# Substitutions in a nanobody designed against Methanobrevibacter SRP19

The target was the signal recognition particle 19 kDa protein (SRP19) from Methanobrevibacter.

Target sequence: MSRIVWPVYIDSTKSRKEGRKISKEFAVKTPKLSEIIRSARKLNFNPIIEENKSFPGSWYEYSGRVLIDNGDLKKNEALINISKTISSLRNK

Starting nanobody: QLQLVESGGGLVQAGGSMRLSCAASRNIDNYYFGWHRQAPGKQRELVAKIEDGRPTYADSVKGRFTISRDNTKNTVYLQMNSLKVEDTAVYYCAAFDKYTHDKYWGQGTQVTVSS

The two are predicted to dock like this:
Amino acid sequence: MSRIVWPVYIDSTKSRKEGRKISKEFAVKTPKLSEIIRSARKLNFNPIIEENKSFPGSWYEYSGRVLIDNGDLKKNEALINISKTISSLRNK
Amino acid sequence: QLQLVESGGGLVQAGGSMRLSCAASRNIDNYYFGWHRQAPGKQRELVAKIEDGRPTYADSVKGRFTISRDNTKNTVYLQMNSLKVEDTAVYYCAAFDKYTHDKYWGQGTQVTVSS
């Protein structure tokens, strides 16, 4: 079963009311869909991109989402791991 | 699945008016709509959106532009009044299916405002 990752879930510029699912300290600024895919791939989450979907609360801003298979990890842990991997890739 | 076709663009003098149309290929009851624009060298920006009949406008066009929809014709409009040279852009219609979360774009229509 795939889990949905919307960019807003891990976006430090967004409030929890706006859709962020992890604390700001773990989130990243304005994550790109391509960064989410690369990070999920490095984590072996077998990501699938759905470019033409939008998060309902910000359908006019963000486009796209990523489906992941995070195995036995809880969704929140998977999101934090993706966010940390993005941060790592940005600092190379 | 949903196809959007914009029309009504063209050349207009500053101070003039123009009405853009966005024809949808099917019933639009389940959709939110927006007009976006992209000027040369700039990023695409939201101009207006209409969600369940409630319009919202960018500050740069508020009072000059009006978004509306006609569900019987499956069409969304952007009435543009008091046009300025800075309104020159390609205008895109976007639709969002509020149940499936699918988002659709038209191919765009050029609006050119000459001084």

The site comprised the target's N52 to P56 loop, the helical residues W59 and Y60, and nearby W6, Y62 and R65. Numbering is sequential along each chain and follows no antibody scheme. All structures and effects on binding were computed from a model of the interface, and none was measured. Each trial modified the incumbent, meaning the best design up to that point.

## Trial 1: D102->S

D102->S in CDR3 was predicted to be neutral. The aspartate had rested against target K53 and formed a salt bridge with it, whereas serine made a hydrogen bond to the same lysine. The charge pair therefore seemed dispensable, and the starting design remained the incumbent.

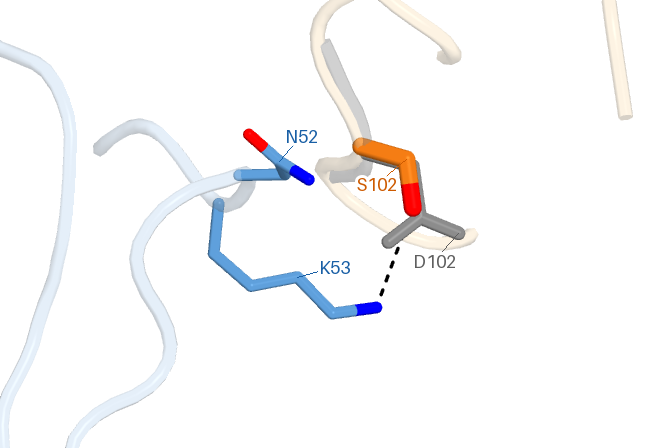
D102->S beside target N52 and K53, with the old side chain gray, the new one orange and target residues blue. The close-ups each come from a single predicted structure, whose polar contacts are dashed; the text follows the consensus of the predictions, so the two can differ.

## Trial 2: Y32->V

Y32->V in CDR1 ranked worse. The tyrosine had lain against target W59, and the valine variant could not be placed reliably. A short, branched side chain probably could not reach the indole as the ring had.

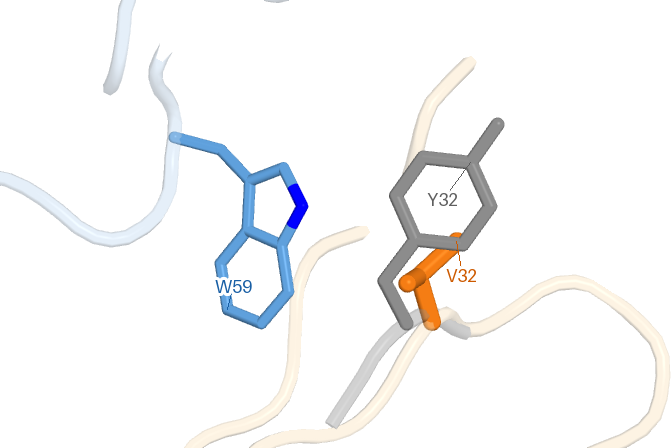
Y32->V shown with target W59.

## Trial 3: H101->S

Computed binding stayed about level with H101->S in CDR3, and the substitution was not kept. Serine lost the histidine's packing against target P56 but retained the main-chain hydrogen bond with target S54, suggesting that the backbone mattered more here than the ring.

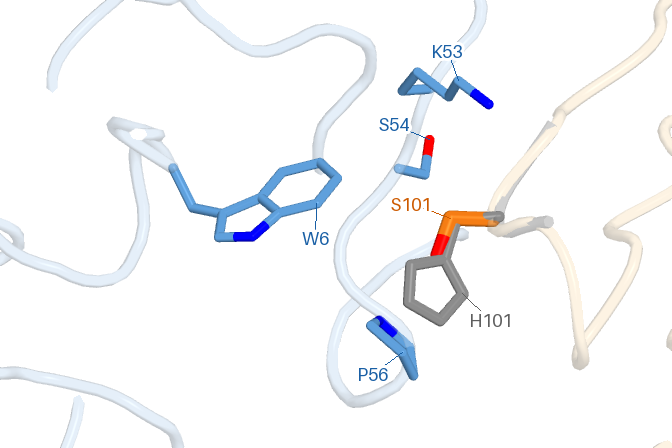
H101->S near target W6, K53, S54 and P56.

## Trial 4: F96->Y

F96->Y in CDR3 was predicted to be beneficial and gave a new incumbent. Tyrosine preserved the ring's contacts with target S54, P56 and W59 and added a hydrogen bond to the S54 backbone. Its hydroxyl plausibly anchored a ring that already fitted.

Elsewhere, binder E51 gained packing against target W59, as did binder H101 against target W6. Binder K103 exchanged its packing against target W59 for a hydrogen bond to the target Y60 backbone.

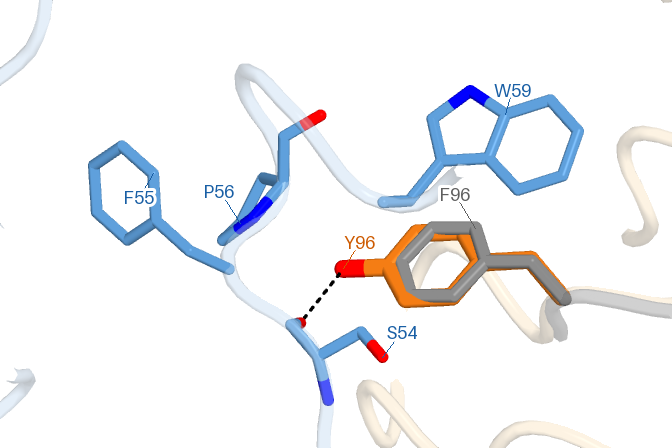
F96->Y among target S54, F55, P56 and W59.

## Trial 5: G34->L

The calculation disfavored G34->L in CDR1. Glycine had only grazed target W59, while leucine pressed against both W59 and Y60, and binder K103 gained a hydrogen bond to the target E61 backbone. However, binder H36 lost its hydrogen bond to the target Y60 backbone, and binder Y96 came away from target P56. The added bulk apparently disturbed its neighbors.

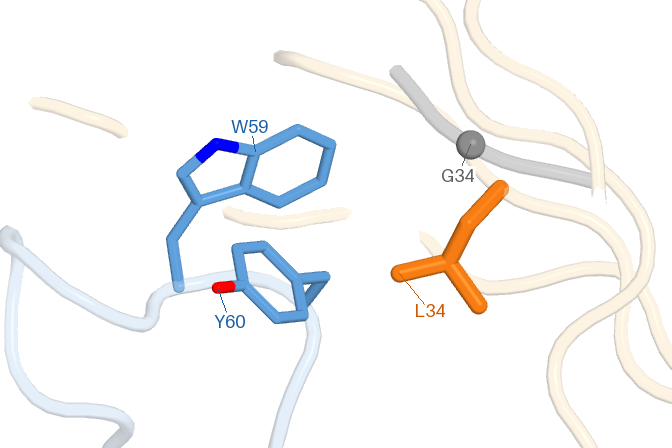
G34->L next to target W59 and Y60.

## Trial 6: Y96->W

Y96->W ranked about the same, so tyrosine stayed. Tryptophan also covered target S54, P56 and W59 and hydrogen-bonded to the S54 backbone, although binder K103 lost its bond to the target Y60 backbone. Either aromatic ring bearing a hydrogen-bond donor seemed to serve.

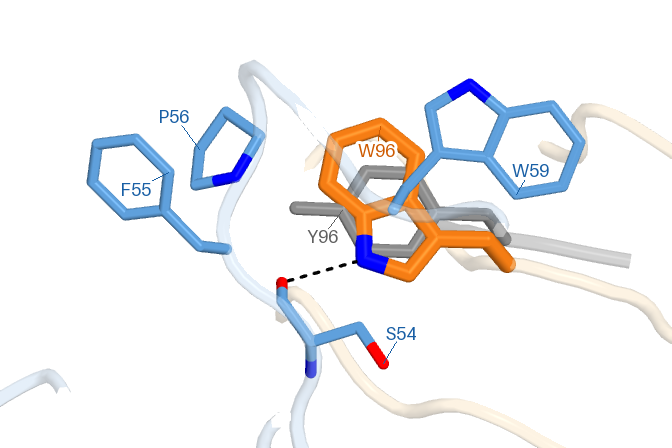
Y96->W with target S54, F55, P56 and W59.

## Trial 7: K103->S

The predicted effect of K103->S in CDR3 was neutral, leaving the incumbent unchanged. Lysine had packed against target S54 and hydrogen-bonded to the backbone of target W59 and Y60. Serine kept the main-chain bond with target N52, hydrogen-bonded to S54 and touched target Y62. Binder H36, A94 and W105 also met Y62, but H36 lost its bond to Y60. Gains and losses may have cancelled.

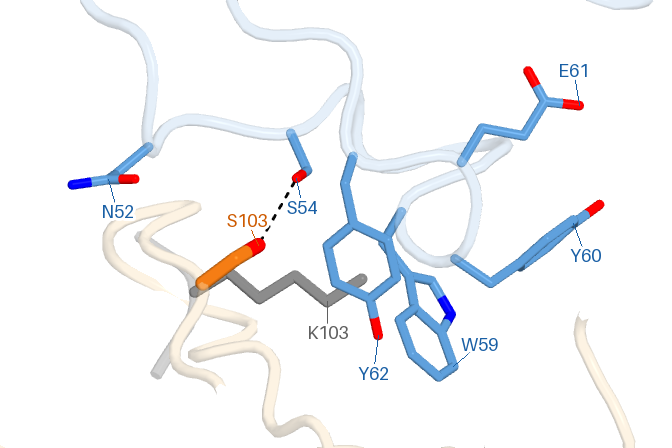
K103->S alongside target N52, S54 and W59 through Y62.

## Trial 8: K103->L

Computed binding went up with K103->L, which was carried forward. Leucine held the main-chain bond with target N52 and traded lysine's other contacts for packing against target W59 and Y62. In the binder framework, R44 gained a backbone hydrogen bond to Y62, and W105 packed against it. A nonpolar side chain probably suited these aromatic surroundings better than a charged or small polar one.

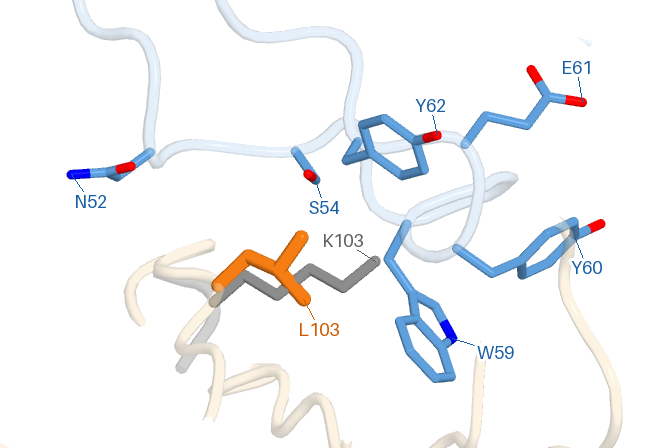
K103->L with target N52, S54 and W59 through Y62.

## Trial 9: D52->N and L103->K

Together, D52->N in CDR2 and L103->K ranked worse. Binder position 52 had no persistent target contact in either form. Restoring lysine replaced the packing against target W59 and Y62 with hydrogen bonds to the W59 and Y60 backbone, and binder R44 and W105 lost their contacts with Y62. Since this reversed trial 8, the lysine was the likelier cause.

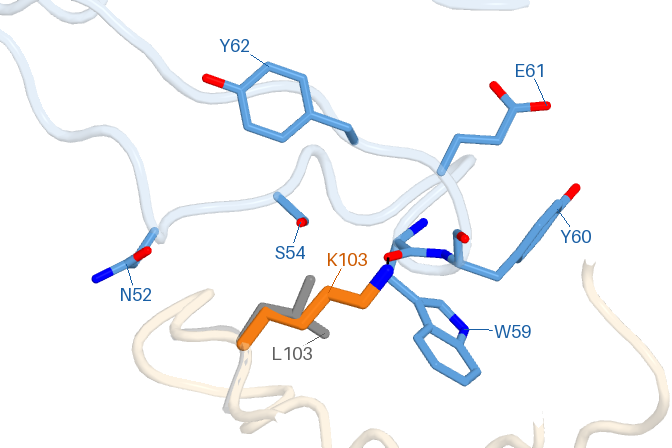
L103->K near target N52, S54 and W59 through Y62.

## Trial 10: K49->W and H101->A

The combination of K49->W in CDR2 and H101->A was strongly disfavored by the calculation. Tryptophan lay against target W59 and Y60, as lysine had. Alanine kept the contact with target W6 and the main-chain bond with S54 but no longer reached P56.

Binder H36 moved its hydrogen bond from target Y60 to Y62, binder R44 lost its bond to Y62, and binder L103 shifted from target W59 to S54. Crowding by tryptophan was plausible, given that position 101 had tolerated serine, but neither substitution was tested alone.

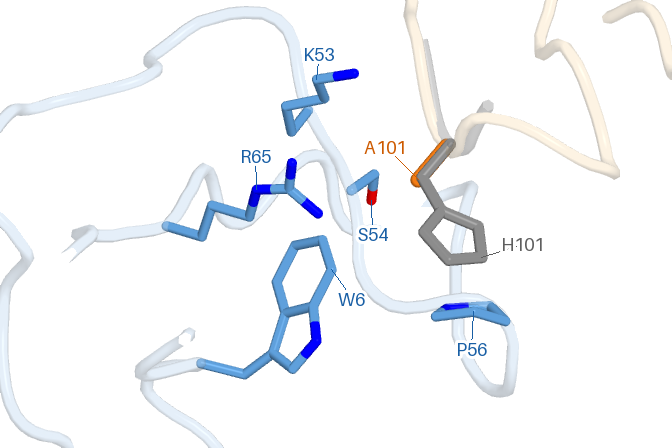
H101->A among target W6, K53, S54, P56 and R65.

## Trial 11: Y96->N

Y96->N was predicted to be highly deleterious. Tyrosine had spanned target S54, P56 and W59, and no dependable binding geometry emerged with asparagine. An amide can donate a hydrogen bond too, so the missing ring surface was the likely problem.

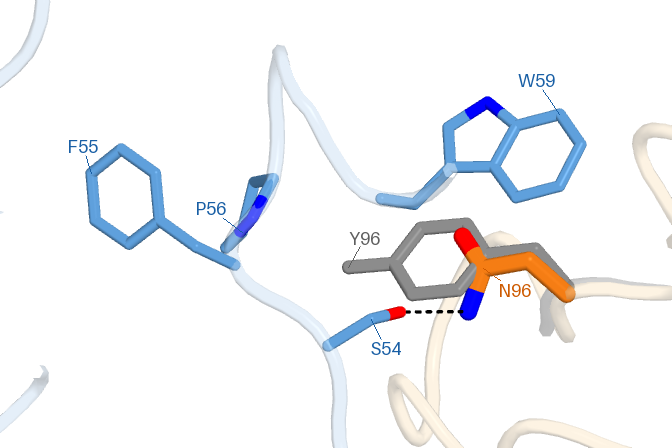
Y96->N beside target S54, F55, P56 and W59.

## Trial 12: G34->Y

Computed binding went down sharply with G34->Y. The variant's placement was too uncertain to assign contacts. Glycine had sat just within reach of target W59, and this result, like the one for leucine, suggested little room for a large side chain.

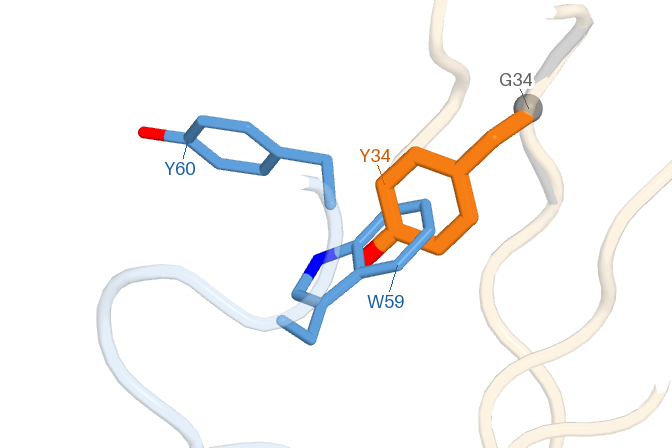
G34->Y laid onto the earlier design's pose, with target W59 and Y60.

## Trial 13: D29->P and D52->N

D29->P in CDR1 combined with D52->N had a positive predicted effect, and both entered the incumbent. Neither binder position made lasting contact with the target before or after, and the only gain was binder L103 packing against target S54. The contacts did not readily explain the result. Proline may have stiffened the loop, or removing negative charge may have helped, but neither substitution could be credited individually.

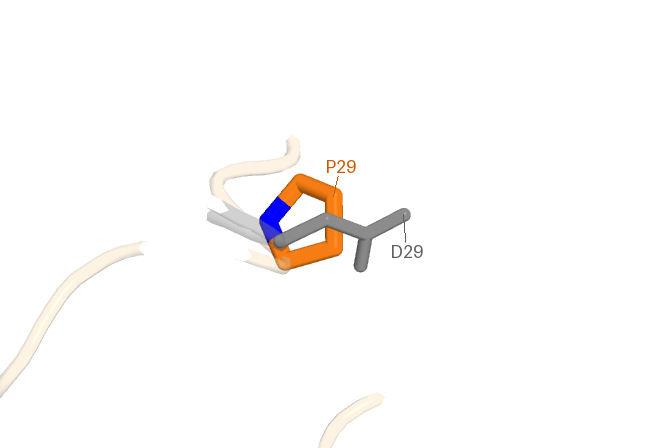
D29->P, with no target residue close enough to be drawn.

## Trial 14: L103->Y

L103->Y ranked far worse. Tyrosine retained the main-chain bond with target N52 and the packing against W59 and Y62, but touched Y60 in place of S54. Binder H36 lost its packing against target Y60, and binder R44 its hydrogen bond to Y62. The larger ring may have pushed the framework out of position.

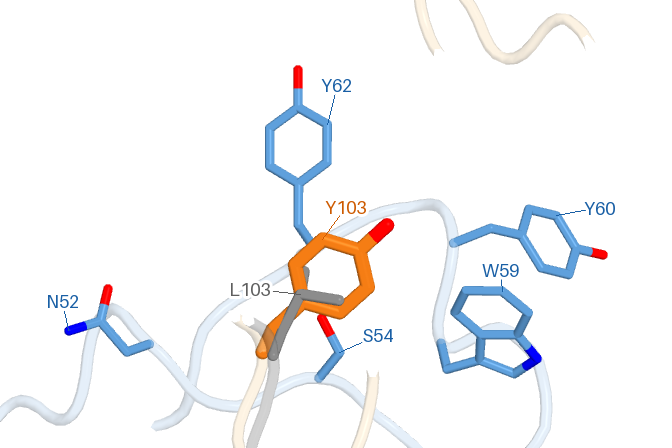
L103->Y amid target N52, S54, W59, Y60 and Y62.

## Trial 15: Y96->A

The predicted effect of Y96->A was strongly negative, and the modelled complex was unreliable. Alanine removed both the ring that had covered target S54, P56 and W59 and its hydroxyl. As with asparagine, this pointed to a need for an aromatic side chain.

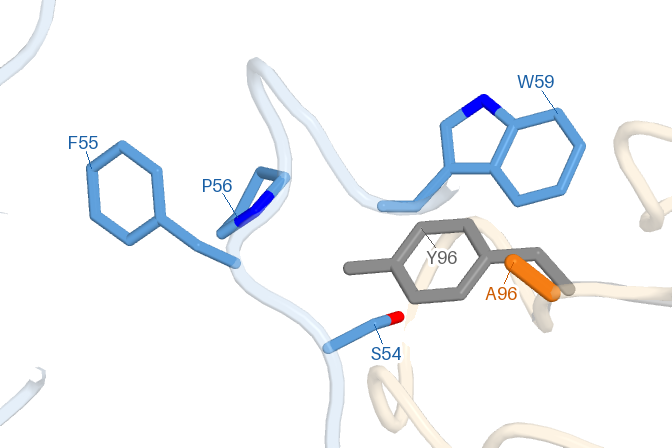
Y96->A near target S54, F55, P56 and W59.

## Trial 16: D102->W

D102->W left computed binding essentially unchanged and was not adopted. Tryptophan gave up the salt bridge with target K53 but lay against both K53 and target N52. With serine also tolerated, this position appeared permissive about size and charge.

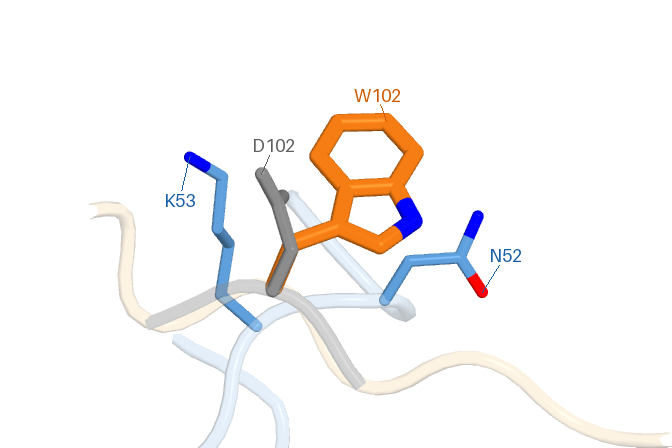
D102->W next to target N52 and K53.

## Trial 17: L103->Q

The calculation heavily disfavored L103->Q. Glutamine kept the main-chain bond with target N52 and the contact with S54, but replaced the packing against W59 and Y62 with a hydrogen bond to the W59 backbone. Binder H36, R44 and W105 all lost contacts with target Y62. As with lysine, polar bonding seemed a poor exchange for leucine's nonpolar fit.

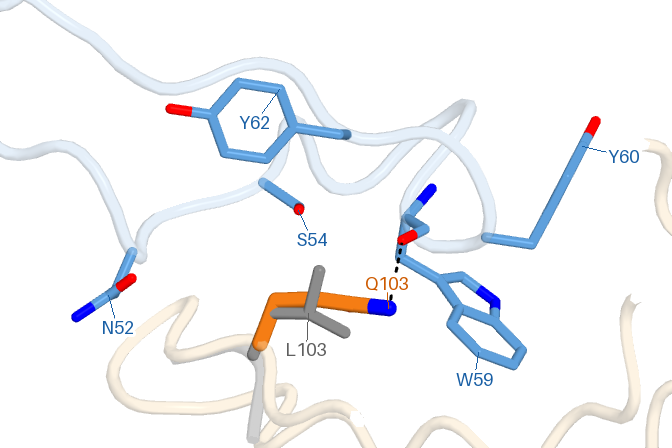
L103->Q with target N52, S54, W59, Y60 and Y62.

## The final design and what the target wanted

The best design was the incumbent from trial 13, carrying D29->P, D52->N, F96->Y and K103->L. It ranked far better than the start, and its interface was predicted with confidence.

Final sequence: QLQLVESGGGLVQAGGSMRLSCAASRNIPNYYFGWHRQAPGKQRELVAKIENGRPTYADSVKGRFTISRDNTKNTVYLQMNSLKVEDTAVYYCAAYDKYTHDLYWGQGTQVTVSS

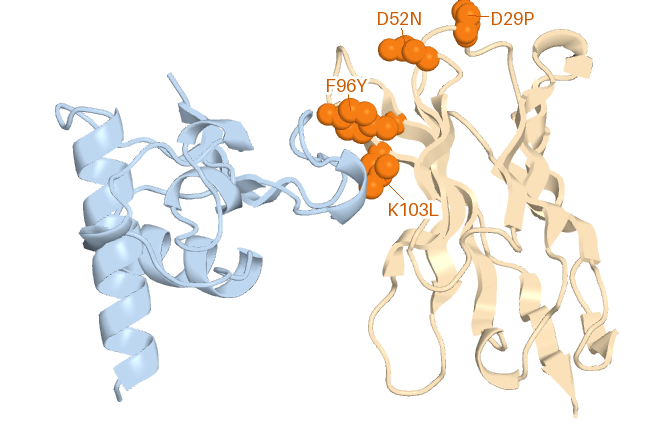
The final complex, with the target pale blue, the binder pale orange and side chains that differ from the start as orange spheres.

The predictions favored a binder that paired its CDR3 backbone with target N52 to S54, through positions 100, 101 and 103, while surrounding target W59, Y60 and Y62. Binder position 96 did best with an aromatic ring carrying a hydrogen-bond donor, either tyrosine or tryptophan. Position 103 did best with the medium-sized, nonpolar leucine.

Binder Y32, K49 and E51 covered target W59, while framework H36, R44, L46 and W105 met target Y60 or Y62. Binder position 101 tolerated serine, and 102 tolerated serine or tryptophan. Binder P29 and N52 were favored as a pair despite lacking steady target contacts.

The predictions argued against small side chains at binder position 96, valine at 32, bulk in place of G34, and K49->W combined with H101->A. At 103, lysine, glutamine and tyrosine all fell short of leucine. New local contacts were generally not favored when they cost the framework its hold on target Y60 and Y62.